A lone tryptophan sits on a strand beside two short loops, one led into by a pair of valines and the other turning on a proline. Together they form the site addressed here on the target, a cysteine proteinase inhibitor from Bryopsida.

The target sequence: MLGGKKEVDVQDTNSLEIDELANFAVSEHNNRQNSLEKMNLSKVISCHKQVVSGLMYHFVLEVEQGSQPKQYEAKVWVKPGGASKKLEEFKPKDA

The starting design, a 64-residue minibinder: SRPFTDEDYMAMMTRAMKEYKKNGKGKSPEEFYEEYARRYKARTGVDVTKYAKHFEKFVAEEES

Folding the sequences together gives this model.
Amino acid sequence: MLGGKKEVDVQDTNSLEIDELANFAVSEHNNRQNSLEKMNLSKVISCHKQVVSGLMYHFVLEVEQGSQPKQYEAKVWVKPGGASKKLEEFKPKDA
Amino acid sequence: SRPFTDEDYMAMMTRAMKEYKKNGKGKSPEEFYEEYARRYKARTGVDVTKYAKHFEKFVAEEES
Repeated sequence: MLGGKKEVDVQDTNSLEIDELANFAVSEHNNRQNSLEKMNLSKVISCHKQVVSGLMYHFVLEVEQGSQPKQYEAKVWVKPGGASKKLEEFKPKDA
Repeated sequence: SRPFTDEDYMAMMTRAMKEYKKNGKGKSPEEFYEEYARRYKARTGVDVTKYAKHFEKFVAEEES
């Protein structure tokens, strides 16, 4: 019950904030890789929020890498008290 | 009505940490949060005791 996931409407007035976090996830993933092919965010498929020690955002993302569309799952943790955030997970969806 | 939003939660946790760092000397995070939650409910009417474990983890992360 505590910390359950709640769906966030990715097509409404909150889309800029959600897009910012999704781009953070992709950018942070790119920074951690030594790949020649950088990922680019195409769109946010879904987003769910979860109360933790802050807020955890659970994304399904569509990205482009080497001109190929791919789907990834990402977890972004936003800590209380400011703009501090961390990419906790970034993995292929159903890979 | 006055729903307790995610923004309210984040603000509450931020204030709790701030007060813990300032006034929590000699208290465990658990002991401090129990007292904080009582004051918070008296002030706002919102029961935040269920977030005690989240506060304890937040303190642990900040102290690491």

All structures here, and all verdicts on whether binding rises, falls or holds steady, are computed rather than measured.

At the start, the binder's first helix lays D6, Y9, M10, M13 and T14 across the site. Its loop residue Y51 joins in, as do H54, F58 and E61 from its third helix. Each trial makes replacements in the incumbent, the best binder so far. Residues belong to the binder unless marked as the target's.

What happens with T14P+F58L, given that T14 rests against target G81 and hydrogen-bonds to its backbone, while F58 leans on target P80?

Result: The pair is predicted to weaken binding, and the starting design stays. No reliable bound arrangement emerges. Proline lacks the backbone hydrogen that a helix needs and may distort the first helix, though the leucine could share the blame.

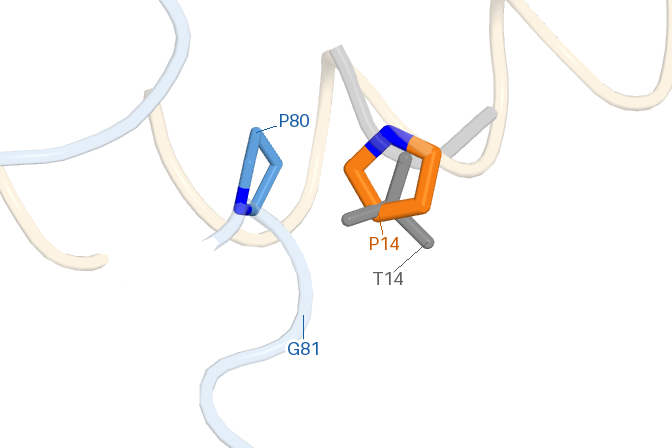
T14P beside target P80 and G81, with the old side chain gray, the new one orange and target residues blue. Here and below, any dashes link polar atoms that lie close in one sampled model; the description keeps to bonds found in a majority of the models.

How does D6P+K57D fare? D6 forms a salt bridge with target K49 and touches target L55, while K57, in the third helix, grazes target S53.

Result: It is predicted to strengthen binding and becomes the incumbent. P6 lies against target K6 and L55, E7 takes over the salt bridge, and D57 remains marginal. Hydrogen bonds from Y9 and H54 rearrange, and E61 leaves target W77. Proline is generally comfortable at the start of a helix, so here it may add a nonpolar contact at little structural cost.

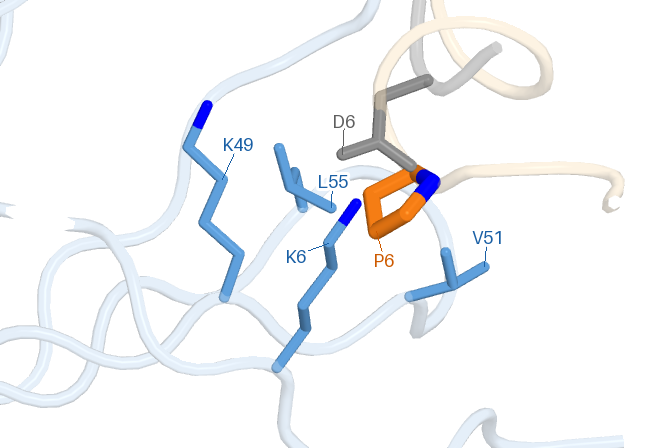
D6P among target K6, K49, V51 and L55.

What about Y9Q+Y51N? Y9 covers target V51 and G54, hydrogen-bonding to the glycine's backbone, and Y51 just brushes target V51.

Result: The variant ranks far worse and cannot be placed with confidence, so it is dropped. Small polar amides are probably poor substitutes for aromatic rings against a valine.

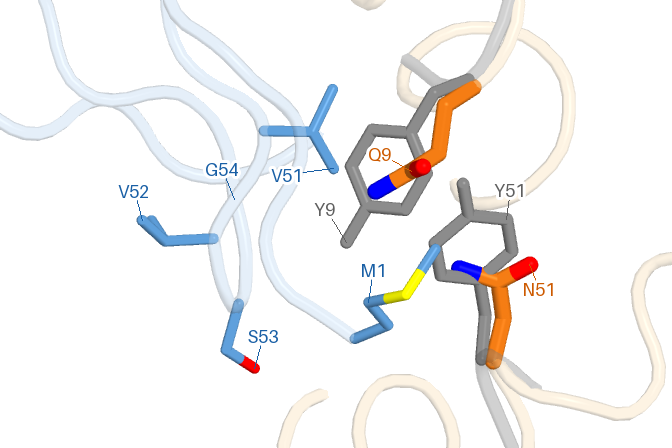
Y9Q+Y51N overlaid on the incumbent's pose, near target V51, V52, S53 and G54.

In the third helix, F58 now contacts target S53, W77, K79 and P80, while E61 scarcely reaches target K79. What follows from F58A+E61D?

Result: Predicted binding improves, and both replacements are carried forward. A58 only skims target S53 and P80, but D61 forms a salt bridge with target K79. Y9 gains target L55 and H54 regains a backbone hydrogen bond with target S53, though each gives up another hydrogen bond. Removing the ring may let the helix settle where its acid can meet the lysine.

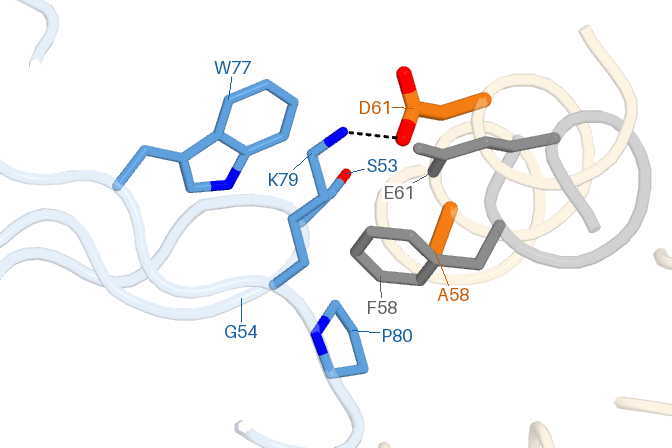
F58A+E61D with target S53, W77, K79 and P80.

Where does F4Y+M13L+R43E lead? F4, in the opening loop, touches target M1, M13 sits on target P80, and R43, in the second helix, has no lasting partner on the target.

Result: By the model, this design is more likely to bind, and it becomes the incumbent. L13 touches target S53 as well as P80, Y4 and E43 make no steady contact, and Y9 slips off target G54. Leucine spanning both target loops is a plausible reason, but the trial does not separate the three replacements.

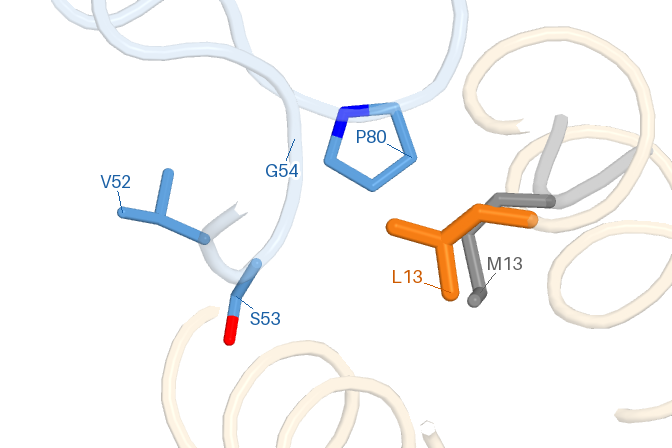
M13L near target V52, S53, G54 and P80.

Neither K53 nor E56, both in the third helix, keeps in contact with the target. What does K53D+E56V do?

Result: Predicted binding is about the same, and the incumbent stays. The new side chains also remain clear of the target, which probably explains the indifference.

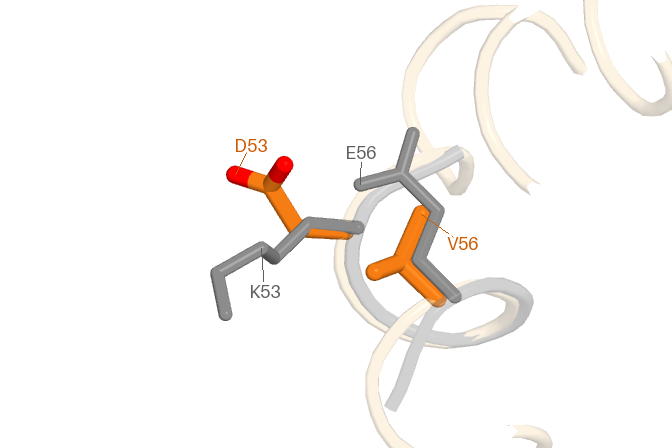
K53D+E56V, with no target residue near enough to draw.

And N23Y+A52E, at positions in the first and third helices that likewise lack a steady target contact?

Result: The variant ranks about level with the incumbent and is not adopted. Neither the ring nor the acid finds a partner on the target, so they apparently add nothing to the interface.

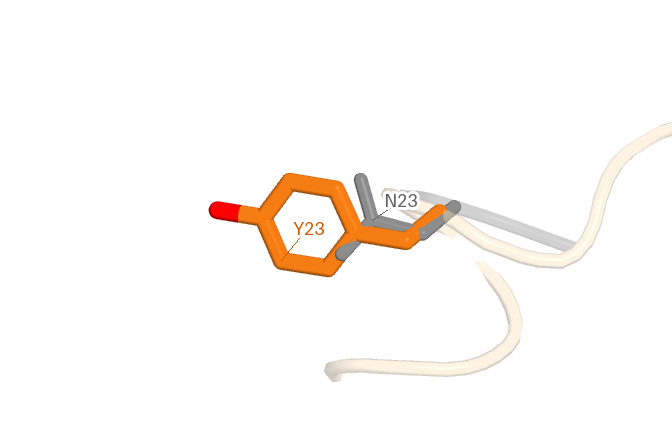
N23Y, with no target residue within drawing range.

What if the pair is E30R+A52E, where E30, in the second helix, is as uninvolved with the target as A52?

Result: The model finds binding far less likely and gives no dependable complex. Since A52E is tolerated alongside N23Y, suspicion falls on the charge reversal at position 30, or on the combination. Interface contacts do not explain the loss.

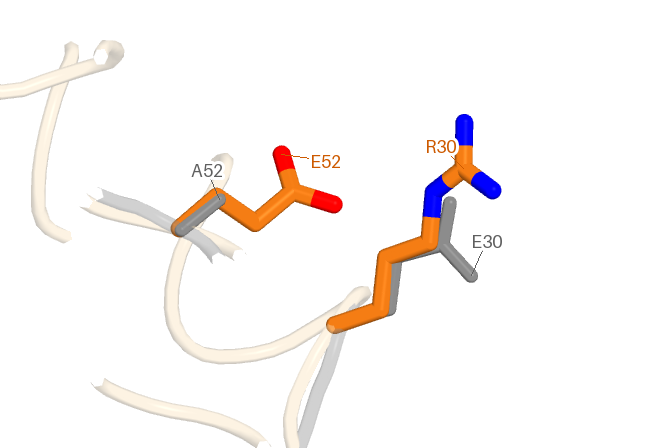
E30R+A52E overlaid on the incumbent's pose, with no target residue close enough to show.

P3 in the opening loop has no steady target contact, E7 pairs with target K49, and D57 grazes target S53. How does P3R+E7N+D57F compare?

Result: It ranks worse and is set aside. N7 makes a hydrogen bond to target K49 in place of the salt bridge, F57 settles against target S53 and W77, and R3 finds no partner. Losing the charge pair may outweigh the added aromatic contact.

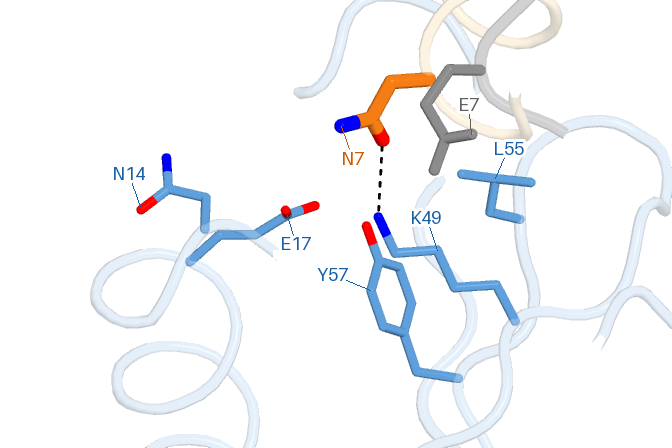
E7N with target N14, E17, K49, L55 and Y57.

What comes of P6K+Y9R? In the incumbent, P6 rests on target K49 and L55, while Y9 lies over target V51 and L55 and hydrogen-bonds to the backbone of target V52.

Result: Binding is predicted to weaken greatly, with no trustworthy pose to inspect. The likely trouble is positive charge placed beside a target lysine and on a nonpolar patch.

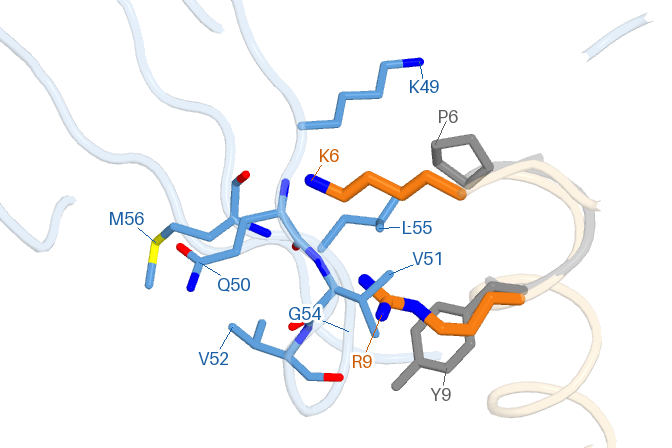
P6K+Y9R overlaid on the incumbent's pose, near target K49, V51, V52 and L55.

How about Y9E+M17P+D57G? Y9 has those same contacts, M17 in the first helix touches target P80, and D57 lies at the edge of target S53.

Result: This design ranks far worse, and its placement is uncertain. Glutamate puts charge where a ring covered nonpolar side chains, while proline and glycine can each unsettle a helix. Any of these could contribute.

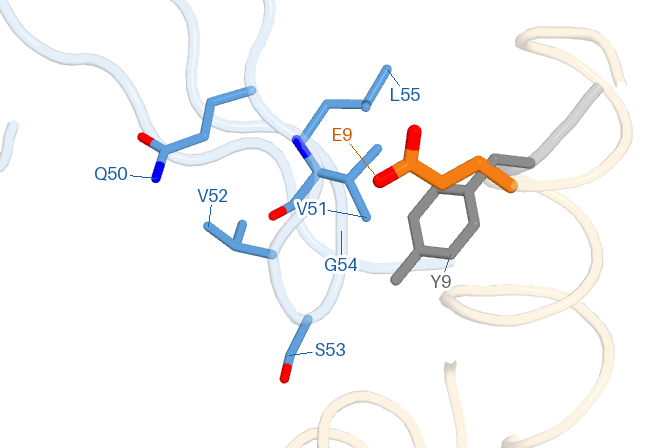
Y9E overlaid on the incumbent's pose, beside target Q50 through L55.

Y4 has no steady target partner, M10 nestles among target G54, L55, V78 and K79, and Y51 now leans on target V51. What is the effect of Y4K+M10L+Y51V?

Result: The replacements are predicted to impair binding severely, leaving no well-defined complex. Positions 10 and 51 both receive nonpolar residues, so shape may matter: branched leucine may not fit where flexible methionine does, and valine lacks tyrosine's reach. The added lysine cannot be ruled out.

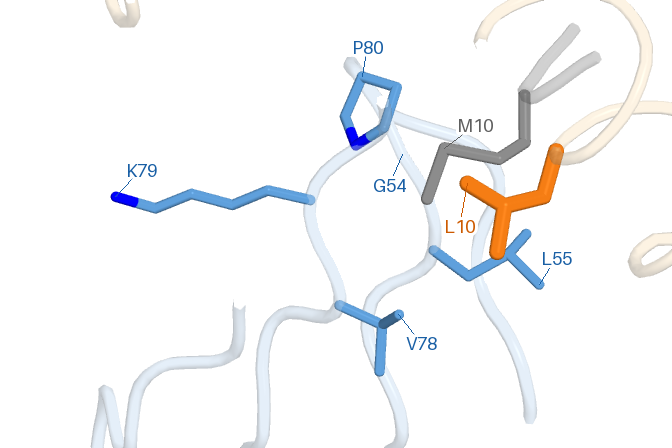
M10L among target G54, L55, V78, K79 and P80.

What does H54G+D61W bring? H54 touches target V52 and makes a backbone hydrogen bond with target S53, while D61 meets target W77 and pairs with target K79.

Result: The variant is far less likely to bind, by the model, which cannot settle on a pose. Glycine has no side chain to offer the valine, and tryptophan cannot form a salt bridge, so the third helix plausibly loses its hold at both places.

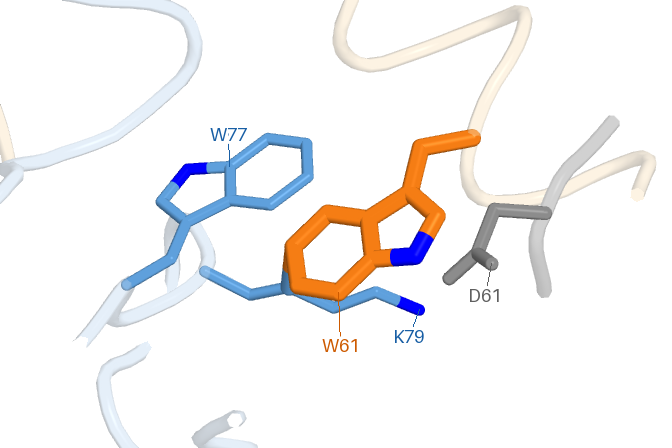
D61W beside target W77 and K79.

M17 sits against target P80, D57 brushes target S53, and A58 lightly touches both. Where does M17Q+D57S+A58G land?

Result: It ranks far below the incumbent, without a credible bound arrangement. A polar glutamine may suit the target's proline ring less well than methionine does, and glycine may loosen the third helix.

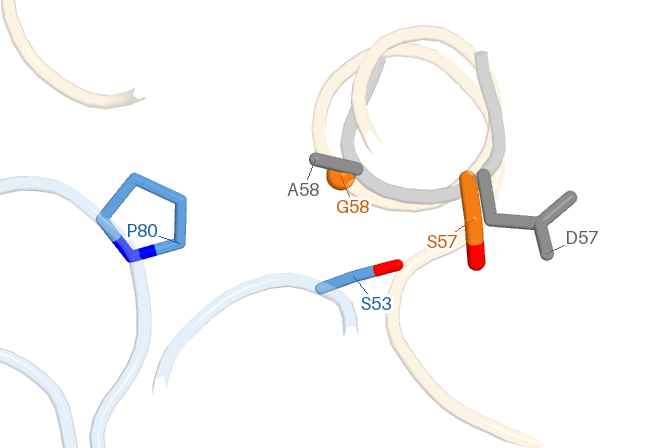
D57S+A58G overlaid on the incumbent's pose, near target S53 and P80.

What of T5L+Y51K+A58V? T5 in the opening loop keeps no target contact, Y51 rests on target V51, and A58 skims target S53 and P80.

Result: Predicted binding weakens sharply, and the new contacts cannot be read. Loss of Y51 again accompanies a large drop, suggesting that its ring matters, although valine's modest taste for helices could also count at position 58.

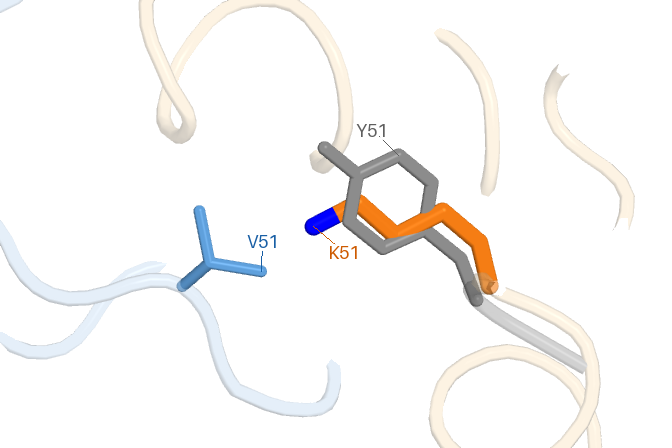
Y51K overlaid on the incumbent's pose, next to target V51.

How does P6Q+H54R+A58F do? P6 contacts target K49 and L55, H54 engages target V52 and S53, and A58 just reaches target S53 and P80.

Result: It ranks far worse and yields no reliable complex. Earlier incumbents accommodate F58, so losing the proline or histidine seems the likelier cause, though the restored ring may fit differently in this background.

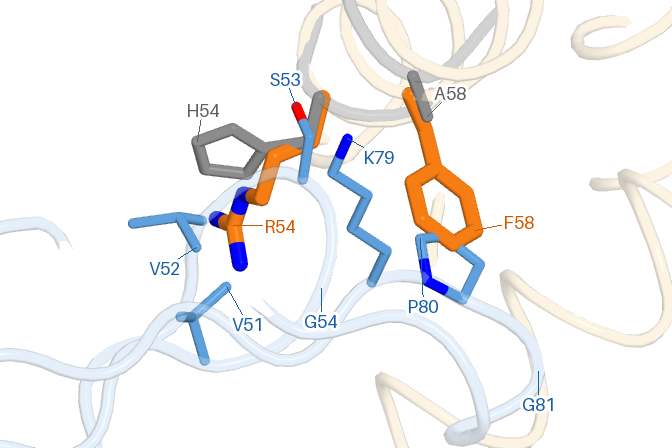
H54R+A58F overlaid on the incumbent's pose, near target V52, S53, K79 and P80.

With P6 against target K49 and L55, and E7 salt-bridged to that lysine, what should be expected of P6R+E7K?

Result: The model makes binding far less likely and offers no firm placement. Two positive side chains would now face target K49, probably turning attraction into repulsion.

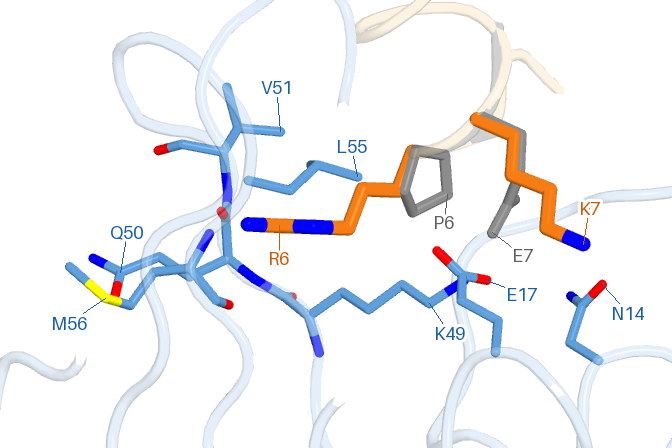
P6R+E7K overlaid on the incumbent's pose, near target E17, K49 and L55.

What happens under P6D+Y9L+H54T? P6 touches target K49 and L55, Y9 engages target V51, V52 and L55, and H54 meets target V52 and S53.

Result: Binding is predicted to be greatly impaired, with no convincing pose. The starting design accommodates D6, which points toward the other replacements. Leucine is nonpolar but lacks tyrosine's ring and hydroxyl, and threonine offers less surface than histidine.

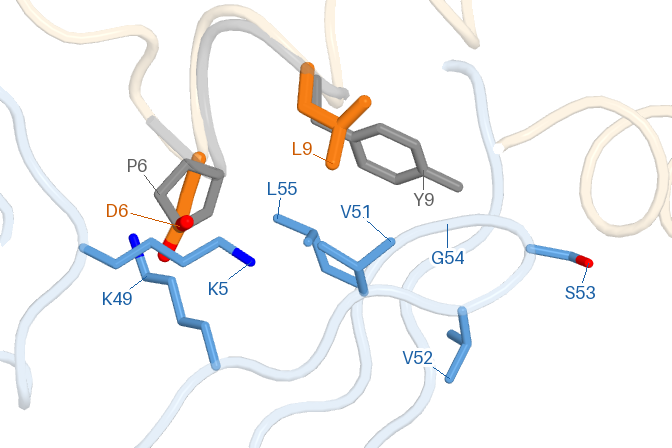
P6D+Y9L overlaid on the incumbent's pose, near target K49, V51, V52 and L55.

P3 and T5 lie in the opening loop, neither in steady contact with the target. How does P3I+T5K fare?

Result: The pair ranks far worse, and the model cannot position the binder securely. The contacts offer no explanation. Threonine often caps the start of a helix, so a disturbance just ahead of P6 and E7 is one possibility.

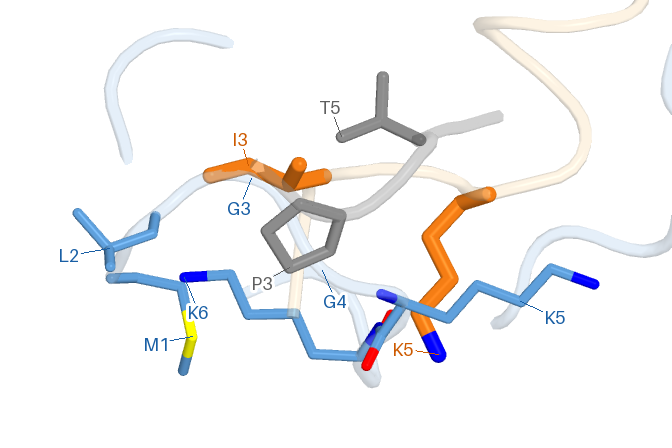
P3I+T5K overlaid on the incumbent's pose, near target M1 through K6.

The best design overall is the one from the fifth trial, carrying F4Y+D6P+M13L+R43E+K57D+F58A+E61D. It ranks far better than the start, and its interface is predicted with confidence.

Its sequence: SRPYTPEDYMAMLTRAMKEYKKNGKGKSPEEFYEEYARRYKAETGVDVTKYAKHFEDAVADEES

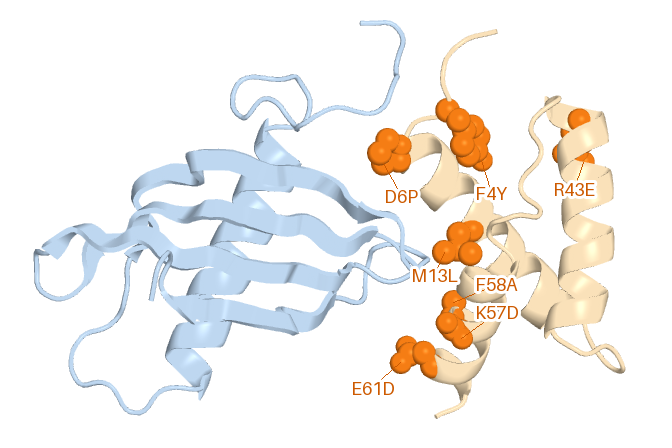
The whole final complex, with the target pale blue, the binder pale orange and side chains that differ from the start as orange spheres.

What, then, does this target want from a binder? The predictions favor a nonpolar middle with an acid on either side. In the middle, Y9 covers target V51 and L55 and hydrogen-bonds to the backbone of target V52, while Y51 and H54 set their rings against the same pair of valines. Flexible M10 reaches between target L55 and V78, L13 and M17 cover target P80, and T14 hydrogen-bonds to the backbone of target G81. At the sides, E7 pairs with target K49, and D61 pairs with target K79 beside the tryptophan. Proline at position 6 and a small alanine at 58 accompany predicted gains.

The predictions disfavor giving up the rings at positions 9, 51 and 54, bringing positive charge near target K49, and putting proline or glycine inside the contacting helices. Positions away from the interface also call for care: tested changes at 23, 53 and 56 leave predicted binding about level, but variants altering 3, 5 or 30 rank worse. Because every trial combines replacements, these preferences are firmer as a pattern than as verdicts on single residues.